# Fitting a minibinder to a Micrococcales monooxygenase family protein

The surface this binder covers is largely helical, with a proline, alanines, a valine and a tyrosine set among polar and charged side chains. It belongs to an antibiotic biosynthesis monooxygenase family protein from Micrococcales, and the binder has 70 residues. Every structure and change in binding described here is computed, not measured.

Target sequence: MSVLEVAQLTIRDGNQSAFEADFANAHRYVQEAEGHLSSELRKSTDTDTNYVFLVEWQRLEDHIEVFAASPEFAAFQSVIGPHLAGEPSVEHYEKI

Starting binder: SKAEKVIEKLKEVFKKYGKDYSKMLDKLVKAIEKDPDRLVDIIEIIINNQGDDFDLFLKYLEKVLKAVEQ

Modelled complex:
Amino acid sequence: MSVLEVAQLTIRDGNQSAFEADFANAHRYVQEAEGHLSSELRKSTDTDTNYVFLVEWQRLEDHIEVFAASPEFAAFQSVIGPHLAGEPSVEHYEKI
Amino acid sequence: SKAEKVIEKLKEVFKKYGKDYSKMLDKLVKAIEKDPDRLVDIIEIIINNQGDDFDLFLKYLEKVLKAVEQ
């Protein structure tokens, strides 16, 4: 059963443009992951520092077990992490 | 080669902060040489994005080693 990862990100104020550029350069590490079906980053229209990263995974385990333990995730974290104001909020959803 | 250049950068970072990390460095060099197509770009991006924060540098490199030593 495919699942939608919803990762809510809060970016350090003033870092938004740099974050968006760095995300674009690191997005491939998520896109290349086994079980990745689609993903996109969206910016909040309500709160200028808030973004959501939406990733569809073939299986929950592809995200939380396989990708989470990969060197590609380490690379992705190293690029994105400096811009984060706090820990991302992550939930997973399945179709009804 | 691109692998040789990334290994040189890696050695320079460890040397700059350089204490008792020679075993970790040897493991990283061996891992890069075994799978350069995958790991050269990954190691380079980690090096380039941590600035002077050696603790974060070690954190992400340890994750890479853990992942490849499975």

At the start, the binder's third helix lies across target Tyr29, Pro71, Glu72, Ala75 and Val79. The following loop reaches target Ser78 and Val79, and the fourth helix meets Ser70, Pro71, Ala74, Gln77 and Ser78. All mutations are in the binder. Each mutant is built from and compared with the reference, the best design so far.

## 1. R38K+D41E

Problem: True or false: R38K+D41E would boost predicted affinity for the target.

Solution: False; predicted affinity falls sharply. Lys38 keeps the salt bridge to target Glu72 but loses the arginine's contact with Pro71. Asp41 only grazes target Tyr29, whereas Glu41 hydrogen-bonds to it and pairs with Arg28. Meanwhile binder Ile45 leaves target Ala75 and Val79, so the polar gains may come at the expense of nonpolar packing.

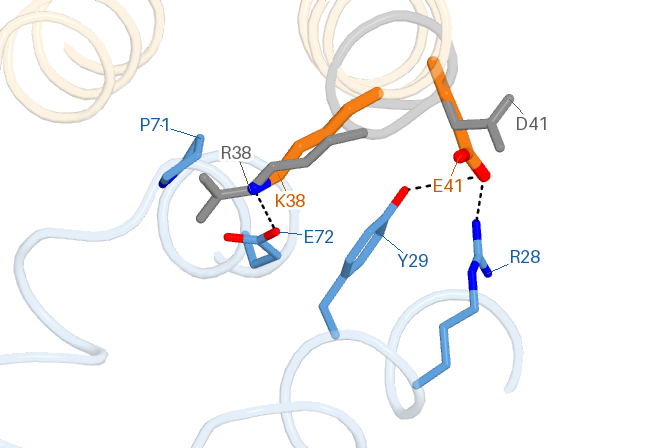
R38K+D41E near target Arg28, Tyr29, Pro71 and Glu72, with old side chains gray, new ones orange and target residues blue. Only one of the repeated predictions is pictured each time, with dashes for its possible hydrogen bonds; the discussion ignores those that don't recur across predictions.

## 2. L39F+I45N

Problem: Is L39F+I45N harmful or helpful to the modelled complex?

Solution: Very harmful. Phe39 rests on target Pro71, as leucine does. In the same helix, Asn45 trades isoleucine's packing against target Tyr29 and Ala75 for a hydrogen bond to Tyr29, while keeping Val79. The bulkier ring or the lost packing could be responsible.

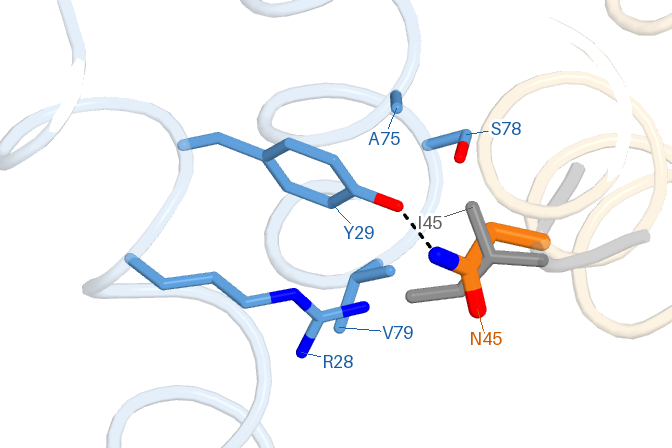
I45N beside target Tyr29, Ala75 and Val79.

## 3. D41Q+Y60Q

Problem: Does D41Q+Y60Q do anything to predicted binding at all?

Solution: Yes, it weakens it greatly, and no reliable placement of the binder emerges. Position 41 loses its charge, and the fourth helix loses the tyrosine ring that lies against target Gln77 and Ser78. Glutamine may be a poor substitute for that broad, flat surface.

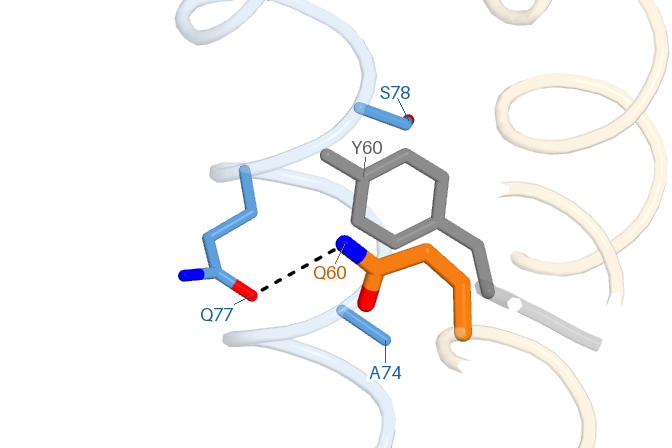
Y60Q near target Ala74, Gln77 and Ser78.

## 4. I45F+V64I

Problem: True or false: I45F+V64I would raise the computed affinity.

Solution: False; it goes down. Phe45 keeps isoleucine's partners and also reaches target Asn25 and Ala26, while Ile64 touches Pro71 just as valine does. Binder Ile46 gains target Ala75 as Ile42 loses it, suggesting that the larger side chains shift the helix without improving its fit.

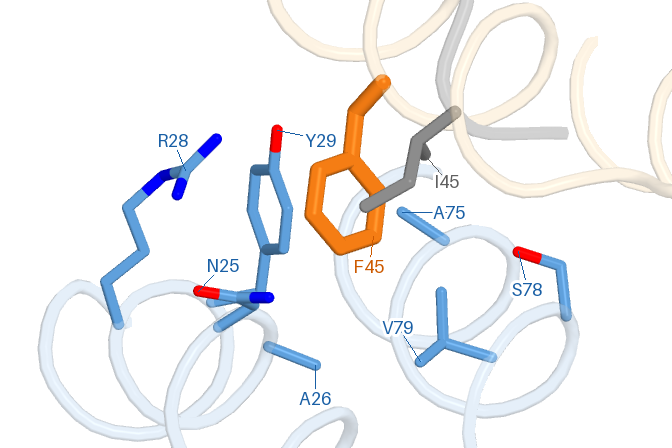
I45F among target Asn25, Ala26, Tyr29, Ala75 and Val79.

## 5. D41E+Q50M

Problem: Is D41E+Q50M harmful or helpful to the predicted complex?

Solution: Harmful. Glu41 again pairs with target Arg28. In the loop, Met50 replaces glutamine's hydrogen bond to the target Ser78 backbone with packing on Ser78 and Pro82. Binder Lys63 loses target Ala74, and Ile45 loses Val79. That last loss recurs in both Glu41 mutants, hinting that the longer acid disturbs its helix's seating.

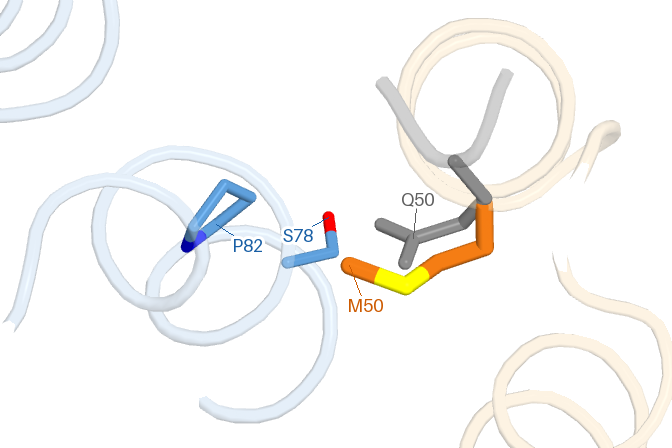
Q50M beside target Ser78 and Pro82.

## 6. I42V+K63Q

Problem: Does I42V+K63Q change modelled binding at all?

Solution: Not really; it is about neutral, and the starting design remains the reference. The shorter Val42 keeps target Pro71 and Ala75 but gives up Tyr29 and Glu72. Gln63 reproduces lysine's packing on target Ala74 and its hydrogen bond to Gln77, so that bond seems not to need a charge.

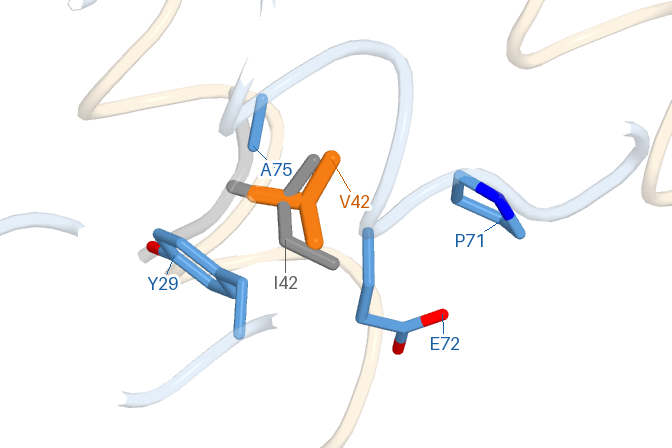
I42V among target Tyr29, Pro71, Glu72 and Ala75.

## 7. I45T+Q50P

Problem: True or false: I45T+Q50P would increase predicted affinity.

Solution: True, it goes up, and this mutant becomes the reference. Thr45 loses target Val79 but keeps Tyr29 and Ala75, adding a hydrogen bond to Tyr29. Binder Asp41 now bonds to that tyrosine too. Threonine offers both a hydroxyl and a methyl group, which may suit this partly polar patch better than asparagine does. Pro50 drops the bond to target Ser78 and has no stable partner, though it could help by stiffening the loop.

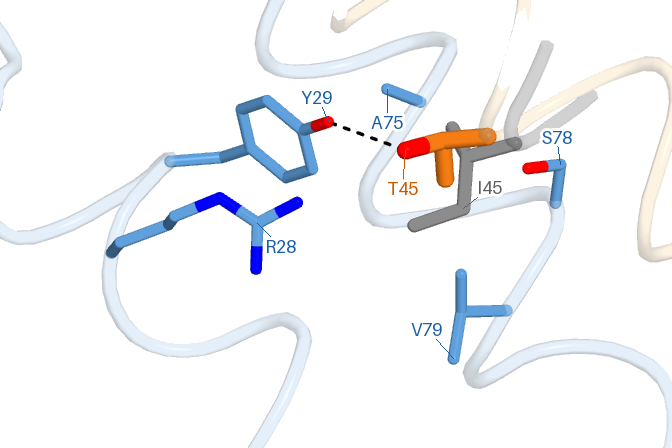
I45T beside target Tyr29, Ala75 and Val79.

## 8. I46E+V64K

Problem: Is I46E+V64K harmful or helpful to the computed complex?

Solution: Severely harmful, leaving no dependable binding arrangement. In the reference, Ile46 covers target Ala74 and Ala75, and Val64 touches Pro71. Both mutations bring a charge to a nonpolar surface, probably costing hydration with little in return.

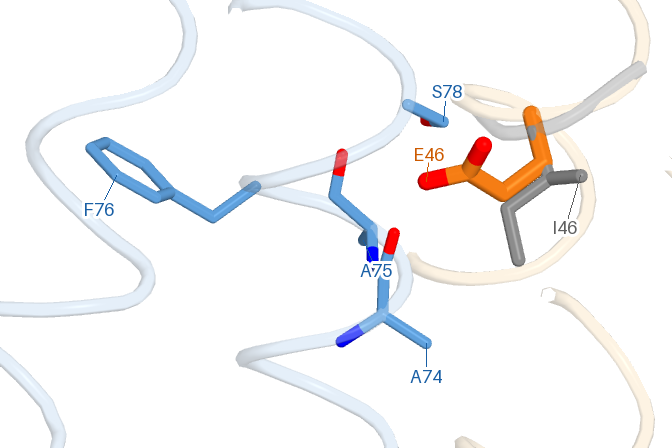
I46E laid onto the reference pose, near target Ala74, Ala75, Phe76 and Ser78.

## 9. I46W+A67I

Problem: Does I46W+A67I have any effect on predicted binding?

Solution: Yes, it weakens it drastically, and the binder's position is again uncertain. These side chains are nonpolar but much larger. Ile46 faces the target alanines and Ala67 sits against target Ser70 and Pro71, so either replacement may hold the helices too far from the surface.

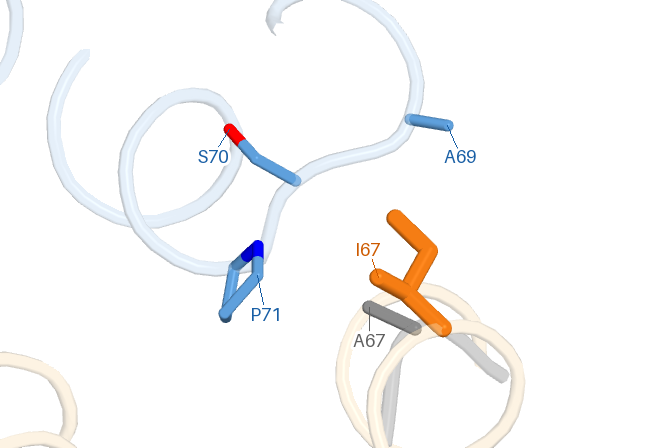
A67I laid onto the reference pose, near target Ala69, Ser70 and Pro71.

## 10. D35E+K63Q

Problem: True or false: D35E+K63Q would improve modelled affinity.

Solution: True, and both mutations enter the reference. Loop position 35 has no lasting target contact with either acid. Gln63 keeps target Ala74 and swaps lysine's bond to Gln77 for bonds to the backbone of Ala68 and Ser70. An amide suits such bonding, but later models return it to Gln77, and K63Q also appears in a neutral mutant, so the source of the gain is unclear.

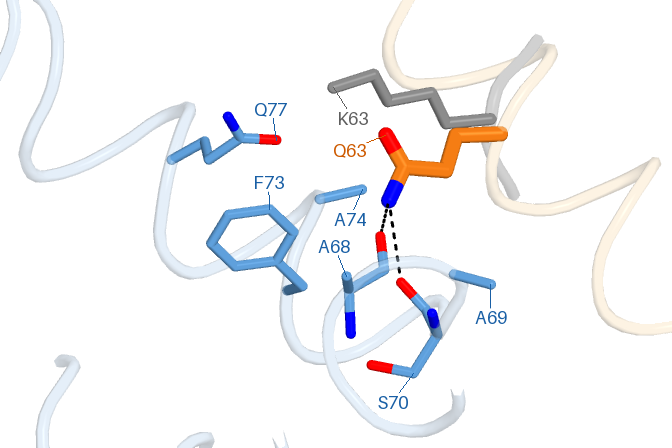
K63Q near target Ala68, Ser70, Ala74 and Gln77.

## 11. I42V+N49R

Problem: Is I42V+N49R harmful or helpful to the modelled complex?

Solution: Helpful, and the pair is carried forward. Val42 keeps target Pro71 and Glu72 while releasing Tyr29 and Ala75. Arg49 keeps target Ser78 but leaves asparagine's other partner, Val79. Binder Pro50 now settles on target Val79 and Pro82, and Arg38 packs against Glu72. The benefit may lie in how these neighbours fit.

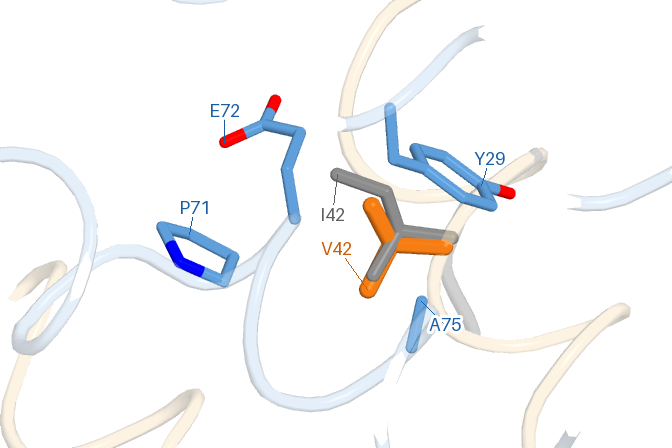
I42V with target Tyr29, Pro71, Glu72 and Ala75.

## 12. Y17F+P50F

Problem: Does Y17F+P50F do anything to computed binding?

Solution: Yes, it weakens it substantially. Position 17, in the first helix, stays off the interface. Phe50 keeps target Pro82 but moves from Val79 to Ser78. Binder Arg49 gains a salt bridge to target Asp22 and bonds to the Ser78 and Val79 backbone, yet Thr45 and Ile46 come off the target alanines. The large ring may pry the third helix away.

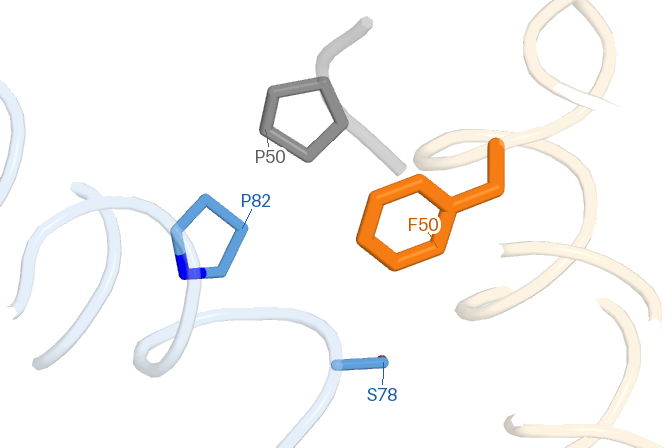
P50F near target Ser78 and Pro82, with the old binder laid onto the new pose.

## 13. L39I+V42M

Problem: True or false: L39I+V42M would boost predicted affinity.

Solution: False; it drops steeply. Met42 adds target Tyr29 and Ala75 to valine's partners, but Ile39 loses leucine's hold on Pro71. Binder Arg38 also stops packing on target Pro71 and Glu72, and Asp41 on Tyr29. A longer reach at one position apparently cannot make up for loosening around it.

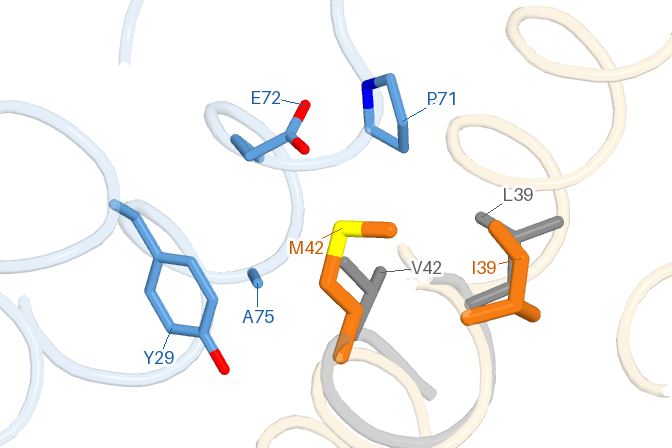
L39I+V42M near target Tyr29, Pro71, Glu72 and Ala75.

## 14. L39T+Y60K

Problem: Is L39T+Y60K harmful or helpful to the predicted complex?

Solution: Very harmful, with no trustworthy pose. Threonine offers less nonpolar surface to target Pro71 than leucine, and lysine puts a flexible, charged chain where a ring meets target Gln77 and Ser78. Every mutant at either position fares badly, although neither position is changed alone.

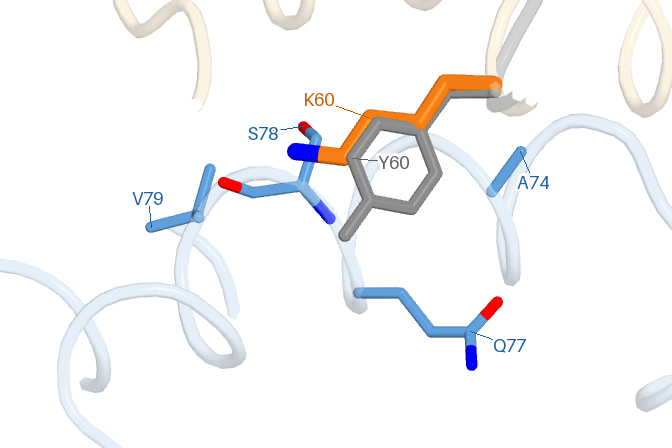
Y60K laid onto the reference pose, near target Ala74, Gln77 and Ser78.

## 15. R38A+Q63E

Problem: Does R38A+Q63E alter modelled binding at all?

Solution: Yes, it weakens it greatly, and the docking becomes unreliable. Alanine cannot replace Arg38's salt bridge to target Glu72 or match its reach across Pro71. Glu63 puts a negative charge by target Ala74 and Gln77 and, unlike glutamine or lysine, normally cannot donate a side-chain hydrogen bond. Either change could matter.

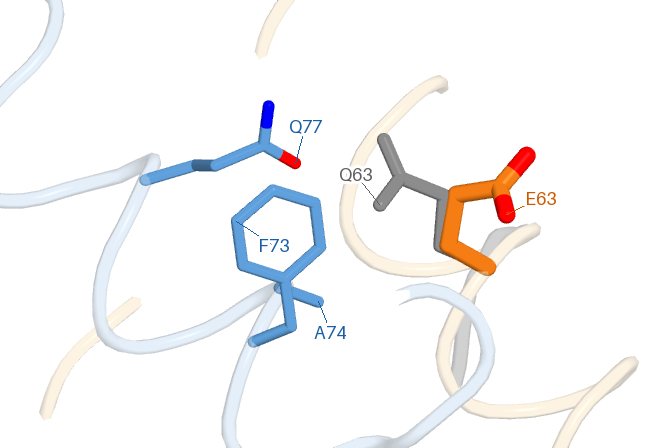
Q63E laid onto the reference pose, near target Phe73, Ala74 and Gln77.

## 16. I43V+R49N

Problem: True or false: I43V+R49N would raise computed affinity.

Solution: False; it goes down. Position 43, in the third helix, makes no regular target contact before or after. Asn49 keeps target Ser78 and regains Val79, while binder Pro50 loses Val79 and Pro82 and Arg38 loses its packing on Glu72. This reverses gains seen with N49R, suggesting that arginine helps seat the loop, though I43V may also contribute.

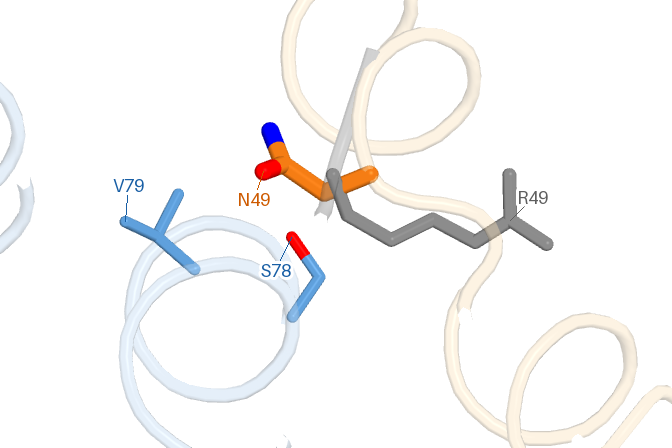
R49N beside target Ser78 and Val79.

## What this target wants

The best design is mutant 11, carrying D35E+I42V+I45T+N49R+Q50P+K63Q. It is predicted to bind far better than the start, with a confidently modelled interface.

Final binder: SKAEKVIEKLKEVFKKYGKDYSKMLDKLVKAIEKEPDRLVDVIETIINRPGDDFDLFLKYLEQVLKAVEQ

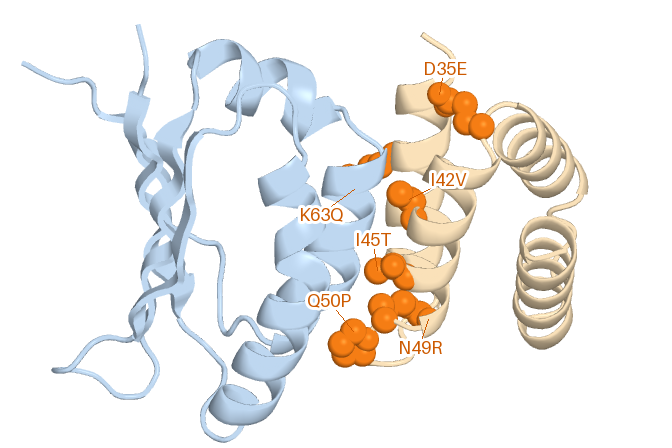
The final complex, with the target pale blue, the binder pale orange and side chains that differ from the start as orange spheres.

Because the mutations come in pairs, preferences at single positions are inferences. The predictions favor close nonpolar packing around target Pro71, supplied by binder Leu39, Val42, Val64 and Ala67, with Ile46 covering target Ala74 and Ala75. Polar side chains flank this patch: binder Arg38 pairs with target Glu72, Asp41 pairs with target Arg28, and both Asp41 and Thr45 hydrogen-bond to target Tyr29.

Along the rest of the site, the models favor an aromatic Tyr60 against target Gln77 and Ser78, and a neutral hydrogen-bonding Gln63 beside target Ala74 and Gln77. In the loop, they favor Arg49 on target Ser78 and a compact Pro50 on target Val79 and Pro82.

They argue against charges at binder positions 46 and 64, extra bulk at 45, 46, 50 and 67, a longer side chain at 41, and replacing Arg38, Leu39 or Tyr60. Above all, they disfavor gaining a new contact at the cost of the packing around it.